A surface that mixes exposed carboxylates, aromatic rings and open stretches of backbone poses a chemical problem: a binder must cover the nonpolar parts while giving partners to the polar groups it strips of water. Here that surface belongs to a pyridoxamine 5'-phosphate oxidase family protein from Latilactobacillus curvatus, and the binder is an antibody Fv.

Target sequence: MRKFQKFVNQTNEMMLSTSDENGQPSSRQMRFIVLDDAPNIWYFGTAPDTPKIEELDRGLAAIHTMPTSEGMTIASSRLRVYRAQYKLDELADYYNAQVPGFMDSLSAEDREREIIYAIELKSARLDSWTQHEEVTFIND

Starting design: VH: EVHLVESGGALVKPGGSLKLSCAASGFNFGFRSASWVRQTPDKRLEWVATIYQGGSLIYYPDSVKGQFTISRDNAKNTLYLQMSSLKSEDTAMYYCSIKDISGARYWGQGTSVTVSS VL: DVLMTQTPLSLPVSLGDQASISCKSSQSLLNFKGINLLEWYLQKPGQSPKLLVYKASNRASGVPDRFSGSGSGTDFTLKISRVEAEDLGTYYCFQTSYYSYAFGGGTKLEIK

Folding the sequences together gives this model.
């Protein structure tokens, strides 16, 4: 838990993997933010008119972060993804702090159209060349 | 305007079961974490359960783990608490609450549960 | 588990007095972002608890500026600069910095 909390503060970029209705996977890099009270709930926005919307709405995904400054990655496939109907502008302070330049890269129209998703991690793996740890966020 | 209404409180014999509901209106419930909190007759407040927006992150204190089950139906804007094996110490006013993005919390008016022979 | 100790248990005042209520935690309430997820509530007889302060020092909407929260880590204070009749009741602190949430035992603010 303490290592996860440390490393989640050091990363804002992940490979997000989803699949279509036939199980065909696809992946893309996404920026994400973390709000104040749950380090294992991550938020990201995406444009509404892409195939990934249908894939995300199936509720399953996998993530793998880019390495932190200390070479640590966070990965999970035990998670749930769902729409978090925040407006992007409600998250602007978090984006400005955690992903500088992101809000400014979007027009006012694009900000309004952004669909916000949440990822609730049930567990995660923390990996580097020398360290391997699993963290569980649910009691089962 | 945030509005939460608890229901389902009753007089129940020890060992009985009861399901509480909390109906939410005036906001989108499905995007808020939600909790049950109880107030015992001596006026002490005790946290009982929390469920996060996606429904998969759920936490209980040891005092009710295995006895109570929190759940939510986001399509109906409703929070539930299934209580089983009720004991006299479960006698309390039960409140639901939600938390917004700023960190502020809102509470309902409560529903009364009495466990007595 | 985090233990929350609230003092005093009873605080008799005259209207217009300054009041100060203490809440101490057994562990630091600084979370992974360095935020104290500590809340203060007022409960009047026959009513549900009403939020006064969140994140240790942020006043909730509609709360008069005579209420102020302060503190960090393990020691927190709610201060009322001039007590009014509508401020009487029982005050609680509540922490959510850890997944095992906890309330303080309460402080009854009452007339001498």
């Amino acid at each position: 838990m303490r290592k996860f909390q440390k490393f989640v503060n050091q990363t804002n970029e992940m490979m997000l993997s989803t699949s279509d209705e036939n199980g065909q996977p696809s992946s893309r890099q996404m920026r994400f933010i973390v709000l104040d009270d749950a380090p294992n709930i991550w938020y990201f926005g995406t444009a509404p008119d892409t195939p990934k919307i249908e894939e995300l709405d199936r509720g399953l995904a996998a993530i793998h972060t880019m390495p932190t400054s200390e070479g640590m990655t966070i990965a999970s496939s035990r998670l749930r993804v769902y729409r978090a109907q925040y407006k992007l502008d409600e998250l602007a302070d978090y984006y400005n702090a955690q992903v500088p330049g992101f809000m400014d890269s979007l027009s006012a129209e694009d900000r309004e159209r952004e669909i916000i998703y949440a990822i609730e991690l049930k567990s995660a793996r923390l990996d580097s060349w020398t360290q391997h740890e699993e963290v569980t966020f649910i009691n089962d | 305007e945030v509005h939460l209404v608890e229901s389902g409180g009753a007089l129940v014999k020890p060992g009985g079961s009861l399901k509480l509901s909390c109906a939410a209106s005036g906001f989108n419930f499905g995007f808020r974490s939600a909790s049950w909190v109880r107030q015992t007759p001596d006026k002490r407040l005790e946290w009982v359960a929390t469920i996060y927006q996606g429904g998969s992150l759920i936490y209980y204190p040891d005092s009710v783990k295995g006895q109570f089950t929190i759940s939510r139906d986001n399509a109906k804007n409703t929070l539930y608490l299934q209580m089983s094996s009720l004991k006299s110490e479960d006698t309390a006013m039960y409140y639901c609450s939600i938390k917004d993005i700023s960190g502020a919390r809102y509470w309902g008016q409560g529903t009364s549960v009495t466990v007595s022979s | 588990d985090v233990l929350m100790t609230q003092t005093p248990l009873s605080l008799p005042v005259s209207l217009g007095d300054q009041a100060s209520i203490s809440c101490k935690s057994s562990q630091s309430l600084l979370n992974f972002k360095g935020i104290n997820l500590l809340e203060w509530y007022l409960q009047k007889p026959g009513q549900s608890p009403k939020l006064l302060v969140y994140k240790a020092s942020n006043r909730a909407s509609g709360v008069p500026d005579r209420f102020s929260g302060s503190g960090s880590g393990t020691d927190f204070t709610l201060k009322i600069s001039r007590v009014e009749a509508e401020d009487l009741g029982t005050y609680y602190c509540f922490q959510t910095s850890y997944y095992s949430y906890a309330f303080g035992g309460g402080t009854k603010l009452e007339i001498k």

All structures are computer models, and every effect on binding is predicted from them, not measured. Numbering runs sequentially along each chain and follows no antibody scheme.

The first candidate combines heavy-chain Q53Y with light-chain I35E. Q53, in CDR-H2, hydrogen-bonds to target Y43 and lies against target Y82, while I35, in CDR-L1, rests on target D36. Predicted affinity decreases sharply, and the starting design remains the running best. The complex cannot be modelled reliably, so the new contacts are unknown. Tyrosine may crowd its site, or glutamate may repel target D36.

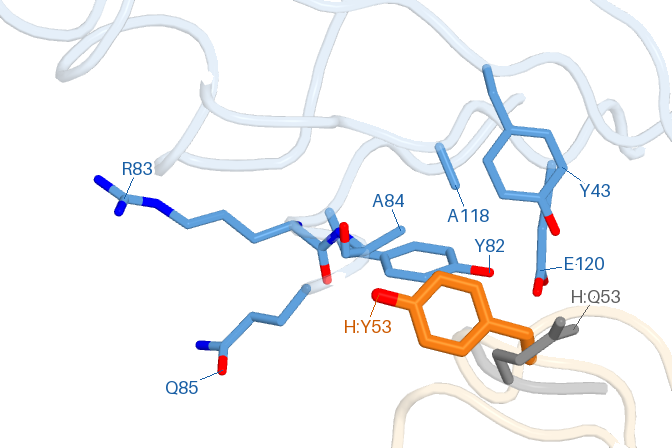
Heavy-chain Q53Y, overlaid on the earlier pose near target Y43 and Y82, with the old side chain gray, the new one orange and target residues blue. Each close-up shows one of several predicted models, with close polar atoms joined by dashes; the text goes by what most predictions agree on, which may be fewer bonds.

Heavy-chain S33I replaces a CDR-H1 serine that has no consistent target contact. The mutation is predicted to be beneficial and joins the running best. Isoleucine reaches target D37, while light-chain L37 loses its contact there. The larger side chain probably fills spare room beside the aspartate.

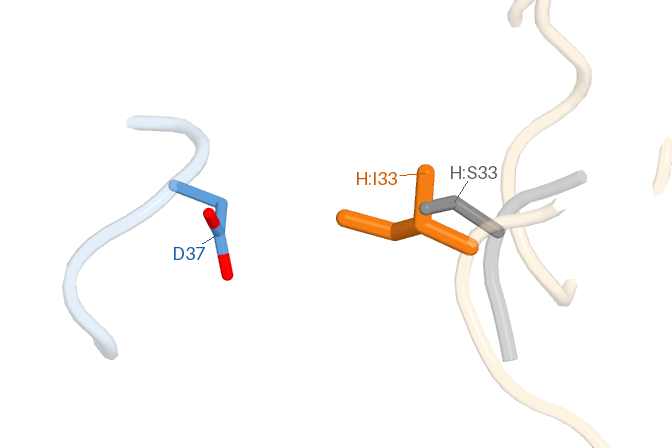
Heavy-chain S33I beside target D37.

Nearby, heavy-chain F31N removes a ring that leans on target Q85. Predicted affinity increases, and this too is carried forward. Asparagine hydrogen-bonds to the backbone of target Q85 and lies against Q85 and Y86, with its own backbone bonding to Y86. This target loop seems to suit a small amide able to pair with its main chain.

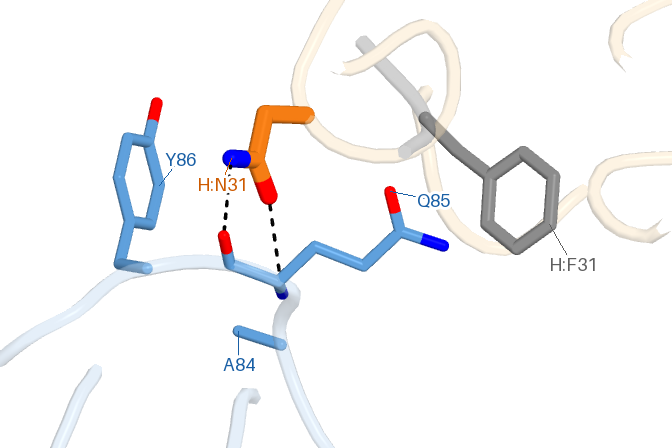
Heavy-chain F31N with target A84, Q85 and Y86.

Light-chain K33S and Y99W come together. K33, in CDR-L1, forms a salt bridge with target D36 and bonds to the backbone of target V34; Y99, in CDR-L3, hydrogen-bonds to target N40. The pair is predicted to be strongly deleterious and is dropped. Serine only grazes target N9 and D36, and tryptophan settles against target M1 and F137. The lost polar bonds are a plausible cause, though the blame cannot be divided.

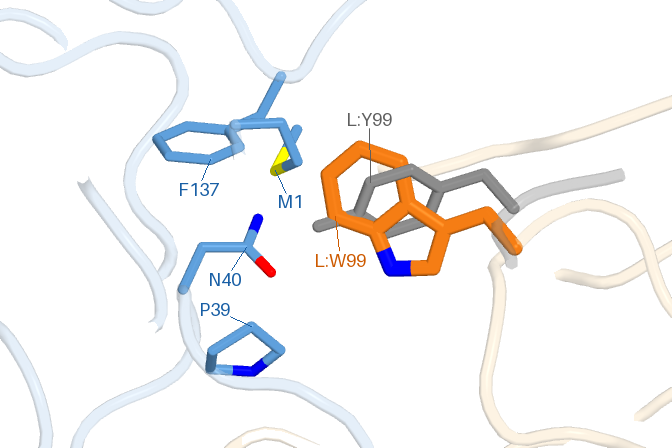
Light-chain Y99W among target M1, P39, N40 and F137.

Heavy-chain S56T adds a methyl group to a CDR-H2 serine that hydrogen-bonds to target E120. Predicted affinity is essentially unchanged, so the running best keeps serine. Threonine makes the same bond, suggesting that either hydroxyl serves.

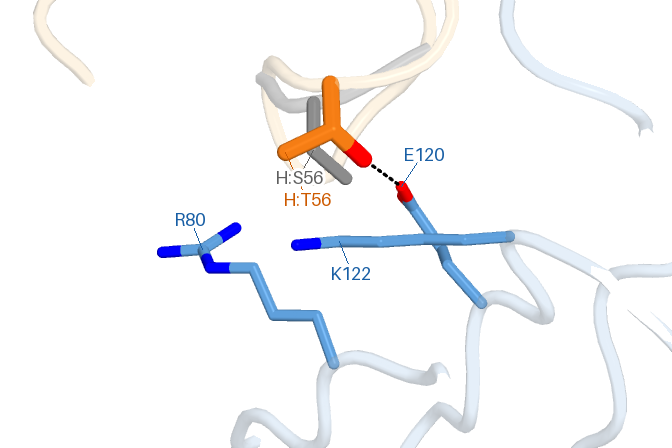
Heavy-chain S56T near target R80, E120 and K122.

Light-chain K33T tests, on its own, the lysine that pairs with target D36 and the V34 backbone. Predicted affinity decreases, and lysine stays. Threonine hydrogen-bonds to target D36, but the salt bridge and backbone bond are gone. As with serine, a short neutral side chain appears to lack the reach and charge needed here.

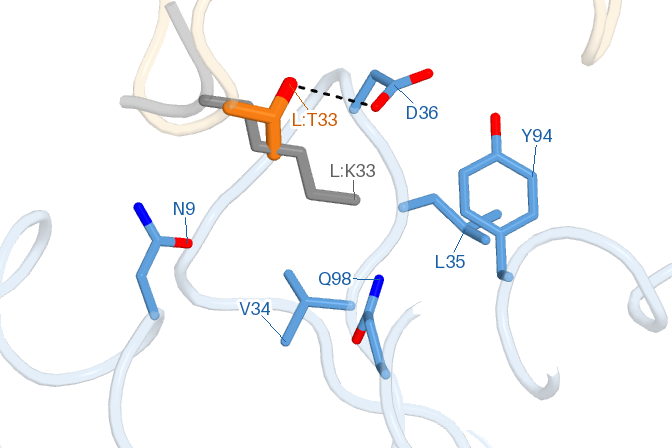
Light-chain K33T near target V34, L35 and D36.

In CDR-H3, heavy-chain I101M alters the residue nestled against target L35, Y86 and Y94. It is predicted to be neutral and is not kept. Methionine touches the same residues, although hydrogen bonds to target Y86 and N40 disappear elsewhere. This hydrophobic patch apparently accepts either shape.

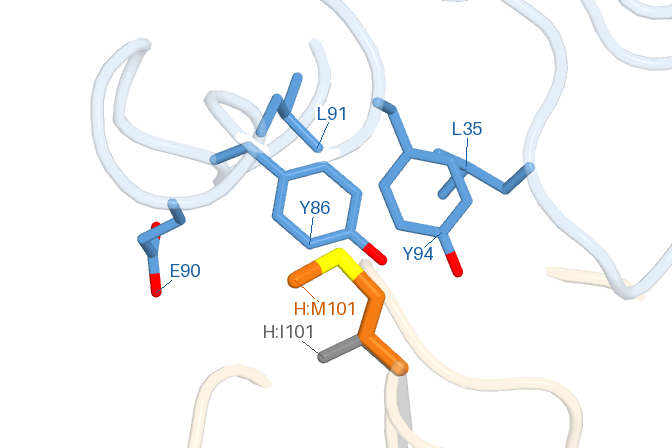
Heavy-chain I101M with target L35, Y86 and Y94.

The next candidate joins heavy-chain Y52F to S56T. Y52, in CDR-H2, lies against target A38 and I41, and S56 bonds to target E120. Predicted affinity increases, and both mutations enter the running best. Phenylalanine keeps the ring's contacts and adds target D37; threonine keeps its bond and now touches target R80. Since S56T alone is predicted to be neutral, the gain likely comes from Y52F or the combination. Removing a hydroxyl with no target partner may make the ring easier to bury.

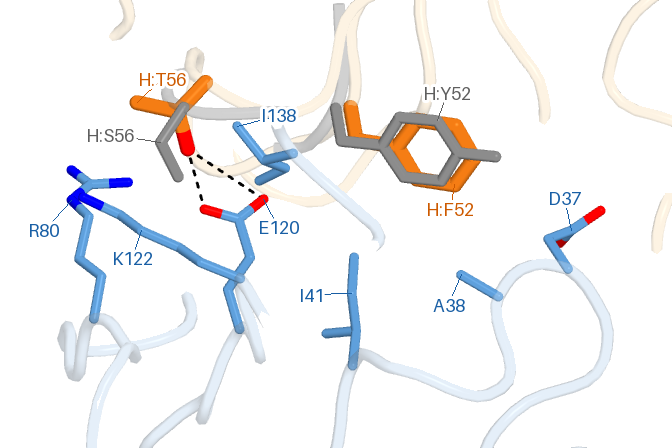
Heavy-chain Y52F and S56T near target D37, A38, I41, R80 and E120.

Light-chain I35K puts a positive charge where isoleucine rests on target D36. Predicted affinity holds about level, and isoleucine is retained. Lysine does form a salt bridge with target D36, but light-chain K33 loses its bond to the target V34 backbone as its contacts shift. With light-chain K33 and K55 already near that aspartate, another cation may add little.

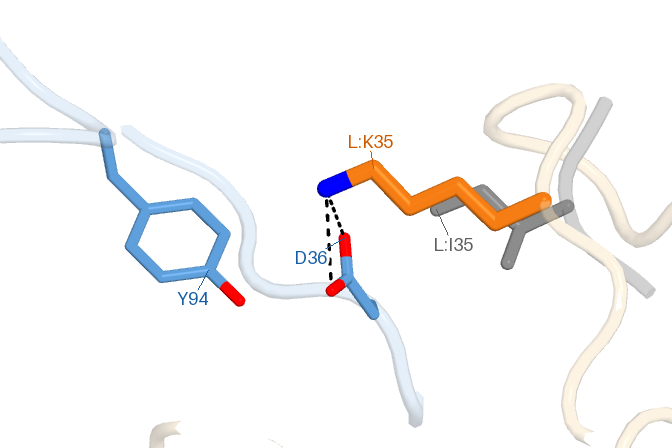
Light-chain I35K with target D36 and Y94.

Heavy-chain Q53E is paired with light-chain L37M. By now Q53 only skims target Y43, Y82 and Y86, and L37 only brushes target D36 and D37. The combination is predicted to be beneficial and becomes the running best. Glutamate hydrogen-bonds to target Y43 and Y82, while methionine remains marginal. Heavy-chain T56 also gains bonds to target R80 and N139. A carboxylate is a good acceptor for tyrosine hydroxyls, which offers an explanation, but neither mutation is tested alone.

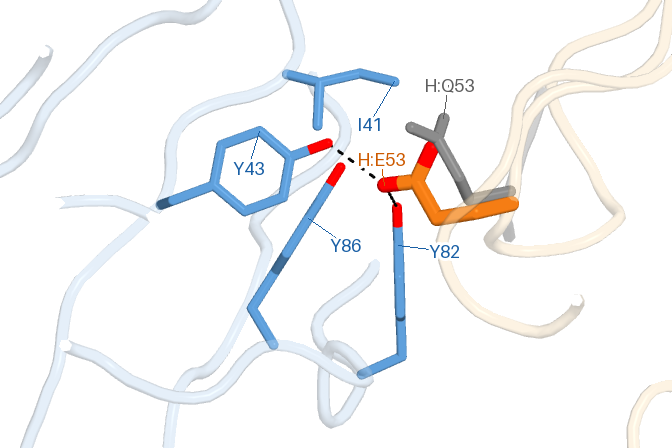
Heavy-chain Q53E with target Y43, Y82 and Y86.

Heavy-chain L57N and light-chain Y99L change a CDR-H2 leucine lying on target I41 and N139 and a tyrosine that now contacts target I138. Predicted affinity decreases, so neither is adopted. Asparagine touches target I41 and I138, but the new leucine finds no lasting partner, and backbone bonds from heavy-chain T56 and I58 to target N139 and D140 vanish. A looser hold on the target's C-terminal tail may be responsible.

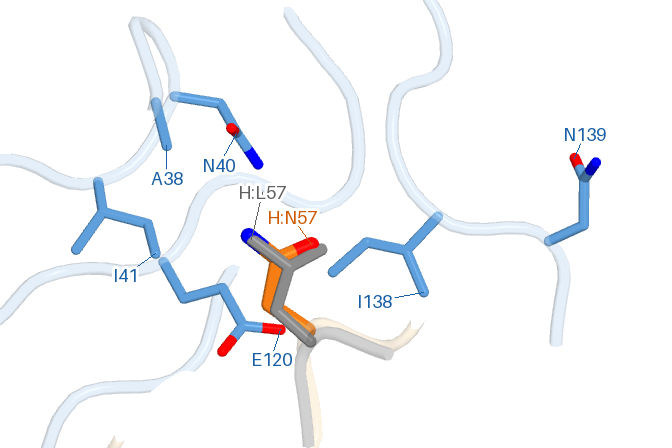
Heavy-chain L57N near target I41, I138 and N139.

Heavy-chain G54T comes with light-chain Y99T. The CDR-H2 glycine bonds through its backbone to target R80, and Y99 contacts target I138. Together they are predicted to be deleterious, leaving the running best unchanged. Heavy-chain T54 hydrogen-bonds to target R80 and presses against R80 and Y82, whereas light-chain T99 has no stable contact. Heavy-chain contacts with target N139 are lost again. Added bulk may displace CDR-H2, or the missing ring may be the cost.

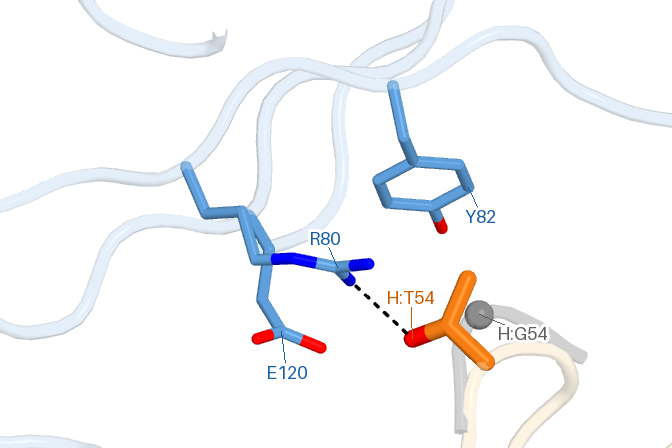
Heavy-chain G54T with target R80, Y82 and E120.

Heavy-chain N31V replaces the asparagine that touches target Q85 and Y86 and bonds to the Q85 backbone. Predicted affinity decreases, and asparagine stays. Valine preserves the packing and the main-chain bond to target Y86, but its side chain cannot hydrogen-bond; contacts with target N139 also lapse. Together with the earlier phenylalanine, this suggests that the amide matters more here than nonpolar contact.

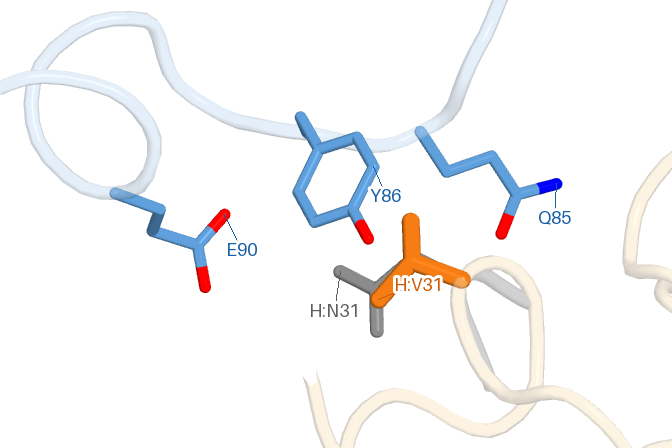
Heavy-chain N31V with target Q85, Y86 and E90.

Also in CDR-H1, heavy-chain N28V and G30Q change an asparagine bonded to the target Q85 backbone and a glycine that hardly reaches Q85. This candidate is predicted to be deleterious and is set aside. Both new side chains touch target Q85, and glutamine bonds to the target R83 backbone. However, the asparagine's bond is gone, and heavy-chain E53 no longer bonds to target Y43 or Y82. The new contacts probably fail to repay those losses.

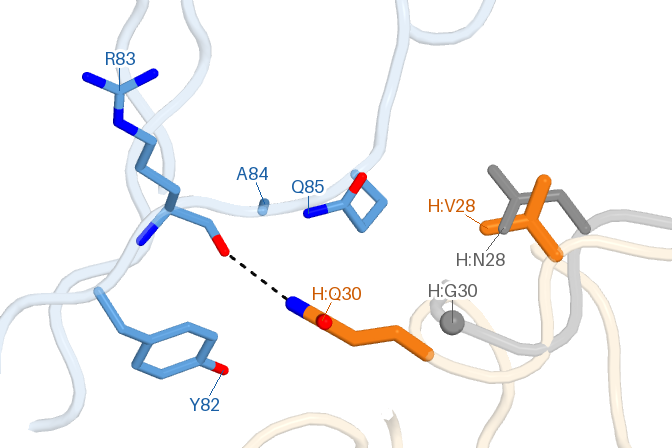
Heavy-chain N28V and G30Q near target Y82, R83, A84 and Q85.

The best design overall carries heavy-chain F31N, S33I, Y52F, Q53E and S56T with light-chain L37M. Its predicted affinity is far higher than that of the starting design, and its interface is modelled with confidence.

Final design: VH: EVHLVESGGALVKPGGSLKLSCAASGFNFGNRIASWVRQTPDKRLEWVATIFEGGTLIYYPDSVKGQFTISRDNAKNTLYLQMSSLKSEDTAMYYCSIKDISGARYWGQGTSVTVSS VL: DVLMTQTPLSLPVSLGDQASISCKSSQSLLNFKGINMLEWYLQKPGQSPKLLVYKASNRASGVPDRFSGSGSGTDFTLKISRVEAEDLGTYYCFQTSYYSYAFGGGTKLEIK

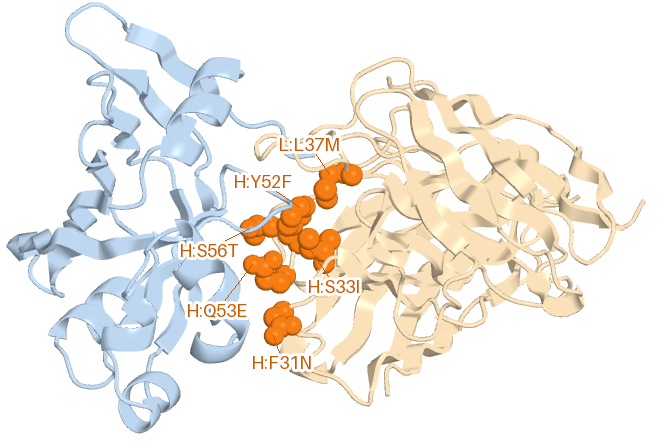
The whole final complex, with the target pale blue, the binder pale orange and side chains that differ from the start as orange spheres.

For this target, the predictions favor long positive side chains at the acidic loop: light-chain K33 and K55 pair with target D36, and heavy-chain K99 with target D37. They favor nonpolar packing from heavy-chain I33 and F52 around target D37, A38 and I41, and isoleucine or methionine at heavy-chain 101 against target L35, Y86 and Y94. Light-chain F32, never varied, covers target V8, V34 and P39.

Polar groups do best where they have specific partners: asparagines at heavy-chain 28 and 31 for the target Q85 backbone, probably glutamate at heavy-chain 53 for target Y43 and Y82, and a hydroxyl at heavy-chain 56 for target E120. CDR-H2 and the adjoining framework also hold the target's tail, I138 to D140.

The predictions argue against shortening light-chain K33 or making heavy-chain 31 nonpolar, and show no gain from another lysine beside target D36. On weaker evidence from paired mutations, they also discourage replacing light-chain Y99 or heavy-chain N28, G30, G54 and L57, and introducing tyrosine at heavy-chain 53 or an acid at light-chain 35.